# Shaping an antibody interface on a Pokkenvirus tail assembly chaperone

The surface covered by this antibody Fv on the Pokkenvirus tail assembly chaperone was built around a strand and a neighbouring helix. Hydrophobic and small polar side chains filled its centre, while charged residues lay around the rim. All structures and binding effects described here were inferred by computation, and none was observed experimentally.

Target sequence: MQDHVKKHYFIACGQVAWRRSADSDVLQVVPANSVAAFDEPFIRQFNLAQINASLVNNVGSLIGEEIDPTLVAGVTIMSISSLGYMSEEQFRAQPNGAVLAQEIRGQIDAAEAAEAAAADQAERA

Starting Fv: VH: EVQLQQSGAEVVRSGASVKLSCTASGFTLTDYLVHWVKQRPEKGLEWIGWINMGGKARYVPKFQGKATMTADTSSNTAYLQLSSLTSEDTAVYYCNALRTRFLDMKSYWGQGTLVTVSA VL: DIVMTQSQKFMSTSVGDRVSITCKASQNILVNLAWYQQKPGQSPKLMIYSLIDRATGVPDRFTGSGSGTDFTLTISNMQSEDLADYFCQQDYLYPYTFGAGTKLELK

A model of the two together, with the target as the first chain:
């Protein structure tokens, strides 16, 4: 009953450069991404190592070829973006159209209330 | 409900073939690699290979010629065919769907299919 | 192929103990290590991936550690439901390989 535990989701995007053989001077360069879920809201040095390893594995899966990791010349992380703080159930949930419409209306109402409050505050000054 | 459902136990004669199935419900296999794993008592877990839903497959060398993996995207099902069965093929066979492009390593295991090879 | 070695095939333990299960890789596999739990008649269950990360629903008494070639799964405050076989697995170099397993038993 702990599948509702929330984590901080990130998406990392980067490029993997590797050689097809030890004797080749030609680098293959393929973009890749990886989604990660961590307990903390920030990325530590160890997490960068995990992301690098994941990007290498994801290229192999993407192109359907075996990549020898000892022939990887480099991994360049180009961006890491937050996807939010959520449970796995929330991450995987398919949006319901009616629920989504209600959530958007609530966001609009909250923004309008914030504008009204800000306008009232300014008048009192 | 999210699950991988495997086909039922098989008792087959030596020299015959068998085809096992692994069907996902509650999710699609399009972002997964389906791995097949053989387990015999006291022999541990042996990796057979993987297949993606596009039909690209990779085999461990000892299983080339023994195993044939296929996939059917429309039925969300992966298959493992074992040919020229011998007593060494008696085992539980698991499918394991491993999500690609995710560090969080989401995976689902089927319940296993017992294959028993008789003389 | 990368050989994953679990030198202890059996370990005796008691409820409440701290248990450490070791795994050694035949070459550096960076952070590409997972731990699986298997109970009799059940399929394997992913416990730890990417060296230290717990899979969904895994209690925090399970901790992965190590580096490069030497890895440890630690169970603090061992519970009766933790009695199972534990396998390490590398996903560094194809084909991925498993250790032979370590079975936890009650003393």
């Amino acid at each position: 009953m702990q599948d509702h535990v929330k984590k901080h989701y990130f998406i990392a995007c980067g490029q993997v450069a590797w050689r097809r053989s030890a004797d080749s001077d030609v680098l293959q360069v393929v973009p890749a991404n990886s989604v990660a879920a961590f307990d903390e809201p920030f990325i530590r040095q160890f997490n960068l190592a995990q992301i690098n390893a994941s990007l290498v594995n994801n290229v192999g899966s993407l192109i359907g070829e075996e990549i020898d990791p000892t022939l990887v010349a480099g991994v360049t992380i180009m961006s890491i973006s937050s996807l939010g703080y959520m449970s796995e159930e929330q991450f995987r949930a398919q949006p319901n159209g009616a629920v989504l419409a209600q959530e958007i209306r609530g966001q609009i109402d909250a923004a309008e209330a914030a504008e009204a409050a800000a306008a009232d505050q300014a008048e009192r000054a | 409900e999210v699950q991988l459902q495997q086909s039922g136990a098989e008792v087959v004669r030596s020299g015959a073939s068998v085809k096992l199935s692994c069907t996902a419900s509650g999710f699609t296999l399009t972002d997964y690699l389906v791995h097949w794993v053989k387990q015999r008592p006291e022999k541990g877990l042996e990796w057979i290979g993987w297949i993606n839903m596009g039909g690209k497959a990779r085999y461990v060398p000892k299983f080339q010629g023994k195993a044939t993996m296929t996939a059917d995207t429309s039925s969300n099902t992966a298959y493992l065919q074992l040919s020229s069965l011998t007593s060494e093929d008696t085992a539980v066979y698991y499918c394991n769907a491993l999500r690609t492009r995710f560090l969080d390593m989401k995976s689902y295991w089927g319940q296993g299919t017992l294959v028993t090879v008789s003389a | 192929d990368i050989v994953m070695t679990q030198s202890q095939k059996f370990m005796s333990t008691s409820v409440g103990d701290r248990v450490s299960i070791t795994c050694k890789a035949s070459q550096n596999i960076l952070v590409n290590l997972a731990w699986y739990q298997q109970k009799p008649g059940q399929s394997p269950k992913l416990m730890i991936y990417s060296l230290i990360d717990r899979a969904t629903g895994v209690p925090d008494r399970f901790t992965g550690s190590g580096s490069g070639t030497d890895f440890t799964l630690t169970i603090s405050n061992m519970q009766s439901e933790d009695l199972a076989d534990y396998f390490c697995q590398q996903d560094y170099l194809y084909p991925y390989t498993f250790g032979a397993g370590t079975k936890l038993e009650l003393k």

Numbering is sequential along each chain and follows no antibody scheme. Binder residues are marked VH or VL. Each variant was made from the best design so far, called the parent, and compared with it.

## The VL loops and the central strand

VL Y92S greatly reduced predicted binding. In the parent, this CDR-L3 tyrosine rested against target P69, and with serine the Fv could not be placed reliably on the target. Aromatic rings pair well with proline, and serine was probably too small and polar to replace that surface.

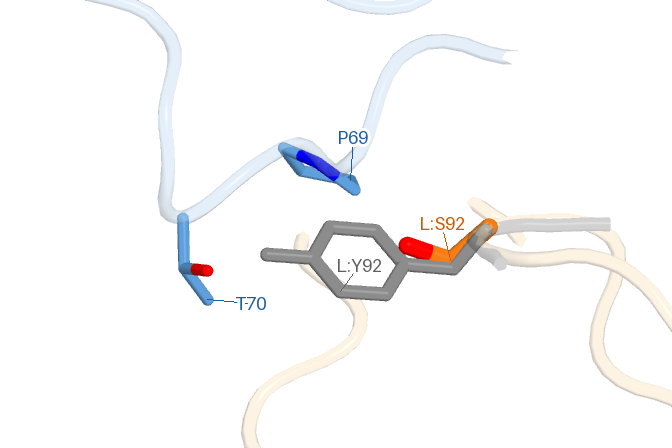
VL Y92S beside target P69 and T70, with the old side chain in gray, the new one in orange and target residues in blue. Each close-up shows one of several predicted models, with close polar atoms joined by dashes; the text follows the consensus of the predictions, so the two can differ.

VL V31D was a much poorer predicted binder. The CDR-L1 valine had nestled against F46, A49 and Q50 on the target helix, whereas the variant had no dependable binding mode. Burying a carboxylate on this largely nonpolar patch would likely strip away its water without offering a compensating charge.

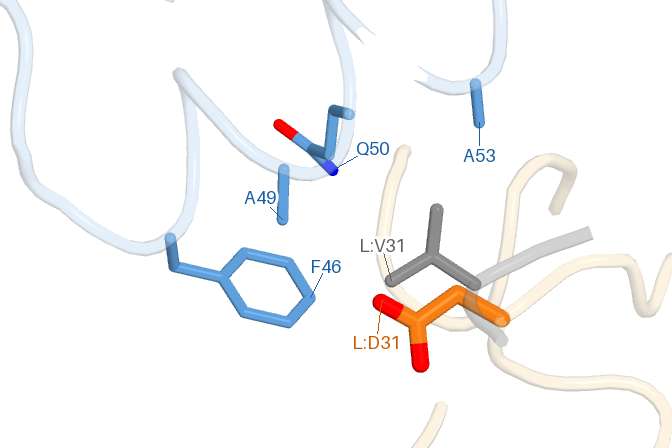
VL V31D, overlaid on the parent's pose, with target F46, A49, Q50 and A53.

With VH L103I/VL I52Q, computed binding went down sharply. VH L103, in CDR-H3, had made backbone hydrogen bonds with target S34 and V35 while fitting among A36, F38, Q50, I51 and S54. VL I52, in CDR-L2, had covered target F46. The variant's placement was uncertain. Altered branching in the pocket or lost hydrophobic contact with target F46 could each have been responsible.

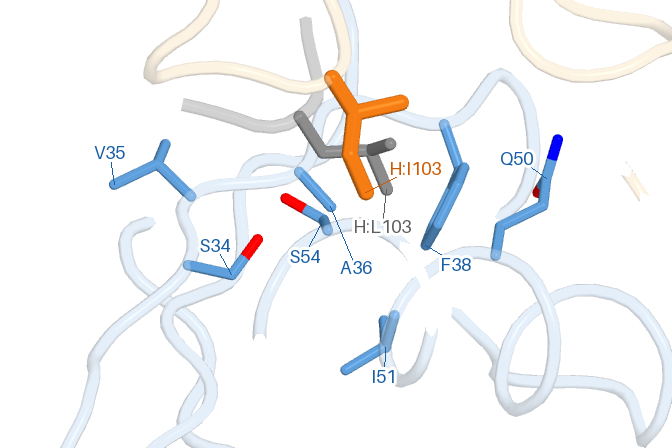
VH L103I among target S34, V35, A36, F38, Q50, I51 and S54.

## CDR-H3 and its surroundings

VH K106Q was predicted to be helpful. The lysine had contacted target E88 but also lay near the positive charge of target R92. Glutamine kept the contact and removed the pairing of like charges, which plausibly explained the gain. This variant became the parent.

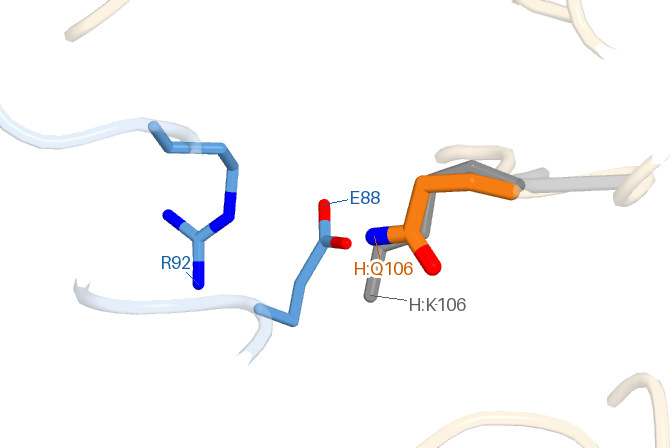
VH K106Q beside target E88 and R92.

VH F102N/Y108F was predicted to be very harmful. VH F102 had lain against target V35 and F91, and VH Y108 had only grazed target R92. No reliable complex emerged for the variant. Replacing a hydrophobic ring with a small amide seemed the likelier cause, although the loss of the tyrosine hydroxyl was not tested separately.

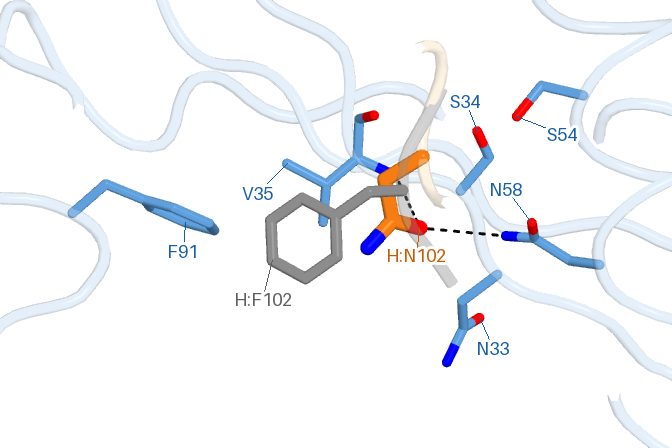
VH F102N near target S34, V35, N58 and F91.

VH R101S sent computed binding far down. The arginine's backbone had formed a hydrogen bond with the backbone of target V35, and the variant could not be positioned with confidence. Serine can make the same bond in principle, so that contact alone did not explain the result.

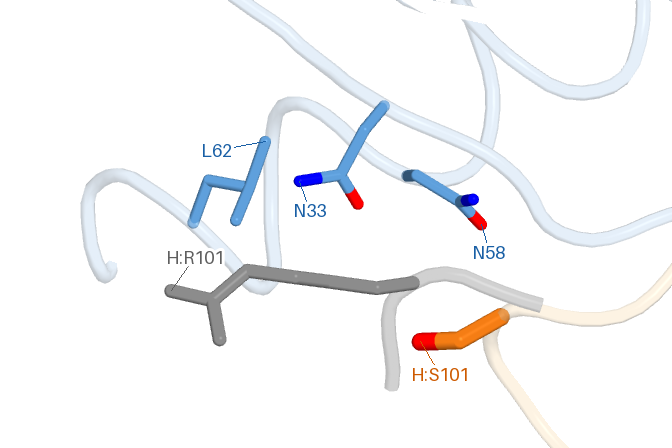
VH R101S near target N33, N58 and L62.

VH F102Y/VL N32L gave a far poorer predicted binder. It added a hydroxyl to the ring facing target V35 and F91, and removed a CDR-L1 amide that had brushed target A53 and N57. The binding mode became uncertain. Either substitution might have mismatched the polarity of its surroundings.

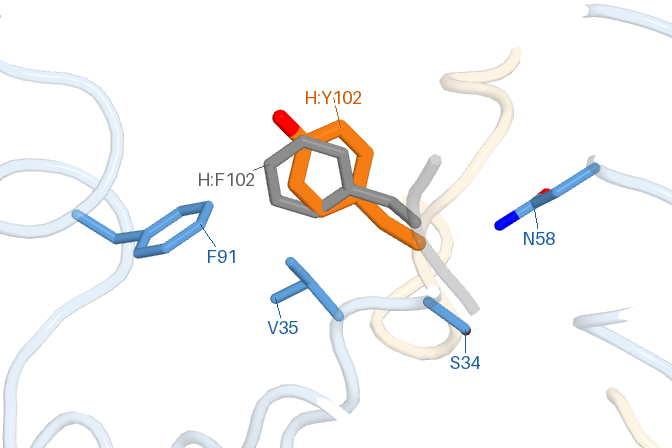
VH F102Y with target S34, V35, N58 and F91.

For VH F102Y/VL Y92I, predicted binding was greatly reduced. The same hydroxyl was now combined with a branched aliphatic residue in place of the ring against target P69, and no trustworthy placement was found. The result fitted a need for tyrosine at VL 92 but could equally have come from VH.

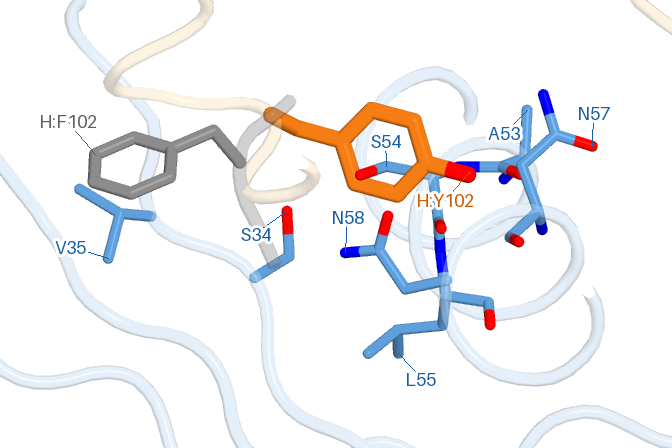
VH F102Y, overlaid on the parent's pose, near target S34, V35, S54 and N58.

VH L103V/VL S50T was predicted to be strongly harmful. In the parent, the leucine occupied the pocket between strand and helix, and VL S50 hydrogen-bonded to target Q50 through both backbone and side chain. The variant lacked a well-defined pose. Valine may have underfilled the pocket, or threonine's extra methyl may have crowded target Q50.

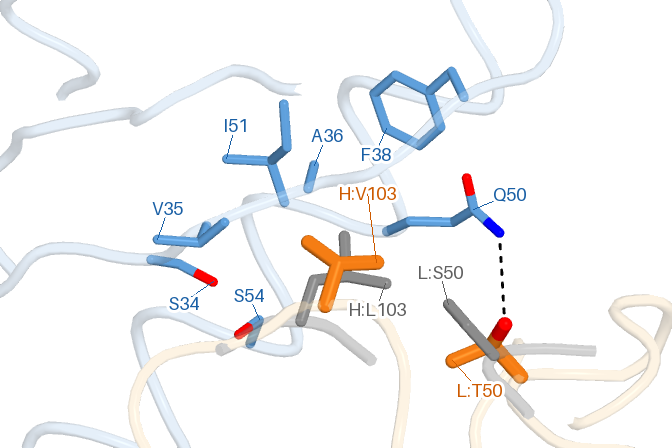
VH L103V/VL S50T with target V35, A36, F38, Q50, I51 and S54.

With VH L103P, computed binding fell steeply, and the complex could no longer be modelled reliably. Proline lacks the backbone NH used in strand pairing and cannot reach as far as leucine. It probably disturbed both the bonds to target S34 and V35 and the filling of the pocket.

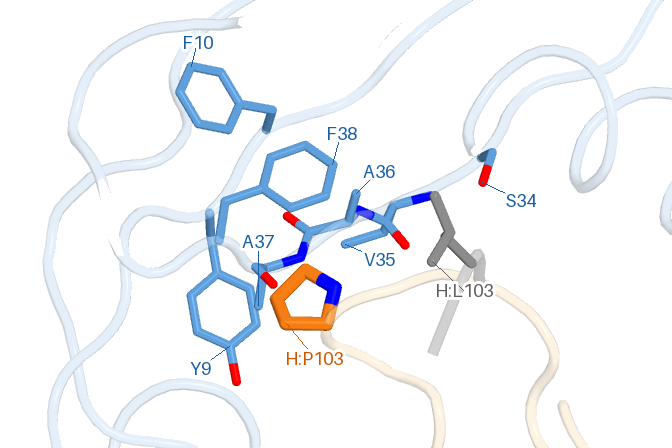
VH L103P, overlaid on the parent's pose, beside the target strand from S34 to F38.

VH R101E reduced predicted binding, though less severely than serine had. The backbone bond to target V35 survived, but VH L103 lost its bond to target S34. A close approach of like charges between VH D104 and target E88 also disappeared, without rescuing the variant. Taken together, the two replacements suggested that a long side chain helped support this loop, with arginine suiting it best.

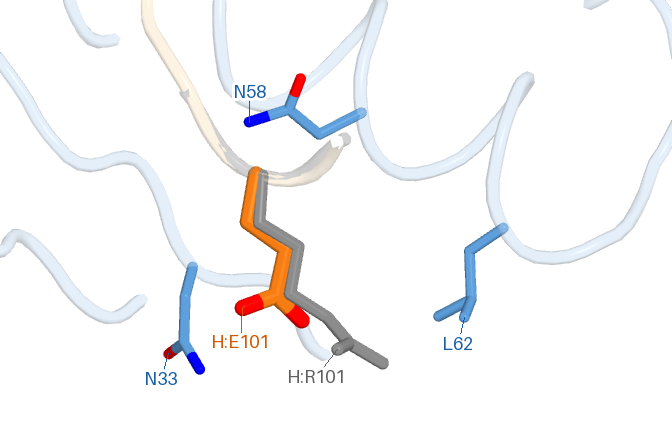
VH R101E near target N33, N58 and L62.

## The helix face and the rim

VL S50Y was a poorer predicted binder. Tyrosine kept the backbone bond to target Q50, reached target S54 and formed a hydrogen bond with target N57, but serine's side-chain bond to Q50 was gone. That short polar link was apparently worth more than the added contacts, or the ring was awkward to accommodate.

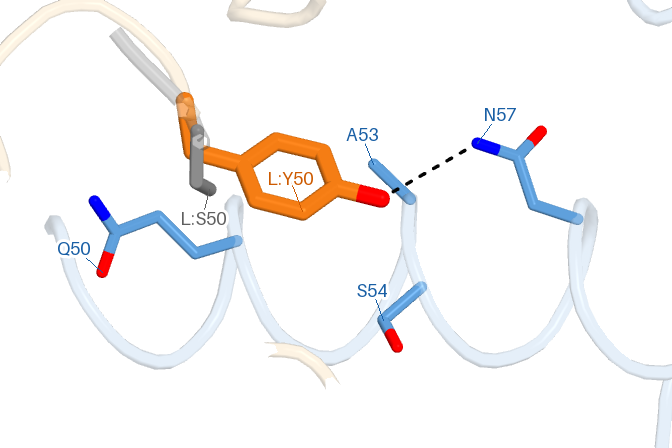
VL S50Y against target Q50, A53, S54 and N57.

VH L98V/VL N32Q improved predicted binding. VL N32 had only skimmed target A53 and N57, whereas the longer glutamine settled against A53. VH 98, at the base of CDR-H3, made no persistent target contact as either residue. Better reach to the helix was a plausible explanation, but an indirect effect of valine on the loop could not be excluded. Both substitutions joined VH K106Q in the parent.

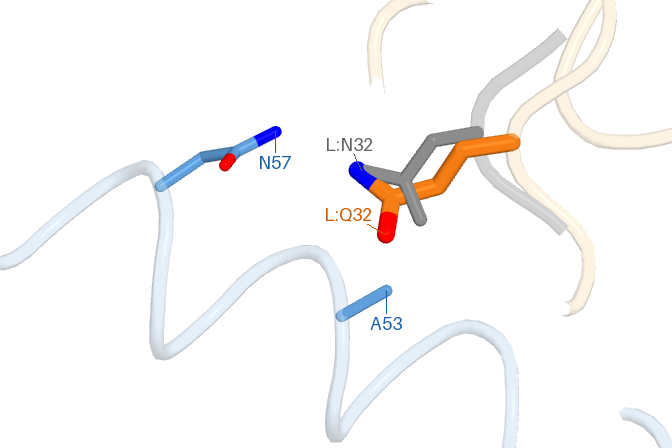
VL N32Q beside target A53 and N57.

VL Y49R was predicted to be very harmful. This framework tyrosine had made only glancing contact with target K7 and A37, and arginine made no lasting contact at all. So small a change in contacts did not account for the loss, although the ring may have supported the neighbouring loops.

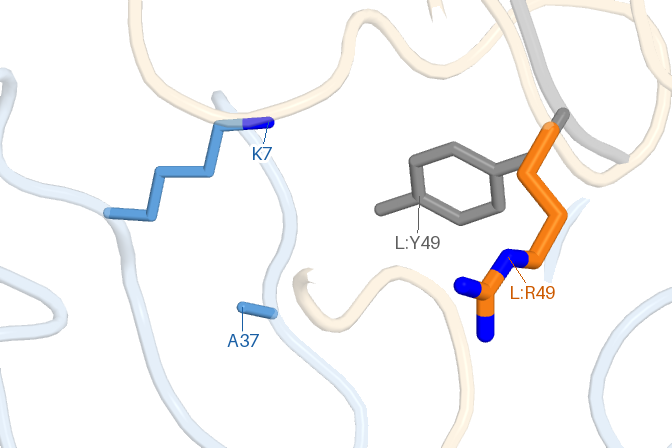
VL Y49R near target K7 and A37.

With VH F102Y/VL Y92M, computed binding went down a long way. The new tyrosine still met target V35 and F91, and methionine still met target P69, but VL S50 lost its side-chain bond to target Q50. Keeping the same neighbours evidently did not guarantee the same fit, and the loss could not be assigned to either substitution.

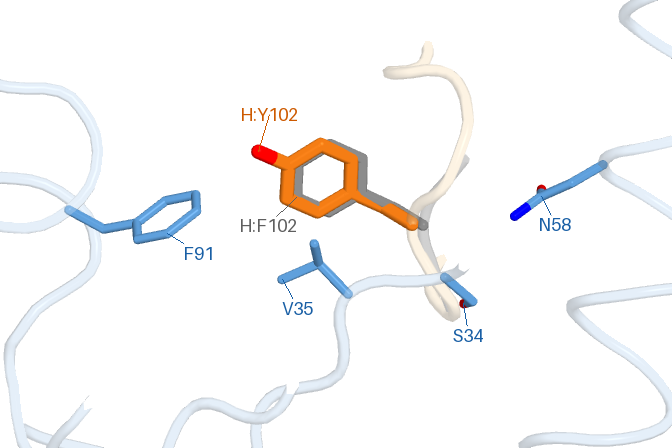
VH F102Y beside target S34, V35, N58 and F91.

VL L93K gave a better predicted binder. Lysine preserved the leucine's contact with target P69 and added a salt bridge to target D68. Elsewhere, VH R58 gained contact with target G64. Lysine probably suited this CDR-L3 site because its hydrocarbon stem could lie along the proline while its charged tip reached the aspartate. The substitution was kept.

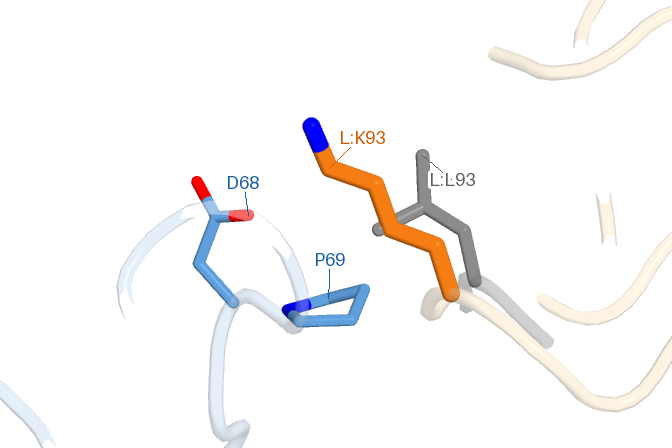
VL L93K with target D68 and P69.

## The interface as a whole

The best design carried VH L98V/K106Q and VL N32Q/L93K. It was a far better predicted binder than the starting Fv, and its interface was modelled with confidence.

Final Fv: VH: EVQLQQSGAEVVRSGASVKLSCTASGFTLTDYLVHWVKQRPEKGLEWIGWINMGGKARYVPKFQGKATMTADTSSNTAYLQLSSLTSEDTAVYYCNAVRTRFLDMQSYWGQGTLVTVSA VL: DIVMTQSQKFMSTSVGDRVSITCKASQNILVQLAWYQQKPGQSPKLMIYSLIDRATGVPDRFTGSGSGTDFTLTISNMQSEDLADYFCQQDYKYPYTFGAGTKLELK

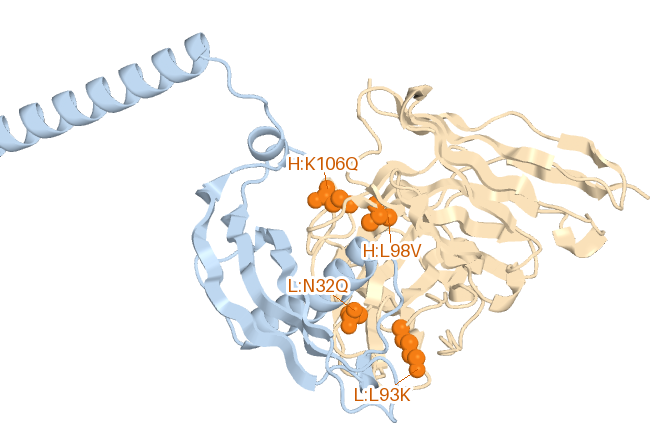
The final complex, with the target in pale blue, the binder in pale orange and side chains that differ from the start as orange spheres.

At the centre, the predictions favored a CDR-H3 that paired with the backbone of target V35 through VH R101 and L103, with leucine filling the adjacent pocket. Phenylalanine at VH 102 covered target V35 and F91, and every variant replacing it fared much worse, though each also carried another substitution. Along the helix, the favored arrangement had hydrophobic VL V31 and I52 against target F46, a small serine at VL 50 bonding to target Q50, and VL Q32, introduced together with VH V98, reaching target A53.

At the rim, the predictions favored tyrosine at VL 92 against target P69, lysine at VL 93 beside target D68, and neutral glutamine at VH 106 near target R92. They disfavored a negative charge at VL 31, proline at VH 103, a bulky ring at VL 50, serine or glutamate at VH 101, and arginine in place of framework VL Y49. Overall, predicted binding was best when the hydrophobic centre and its backbone pairing were preserved and the rim charges were matched to their target neighbours.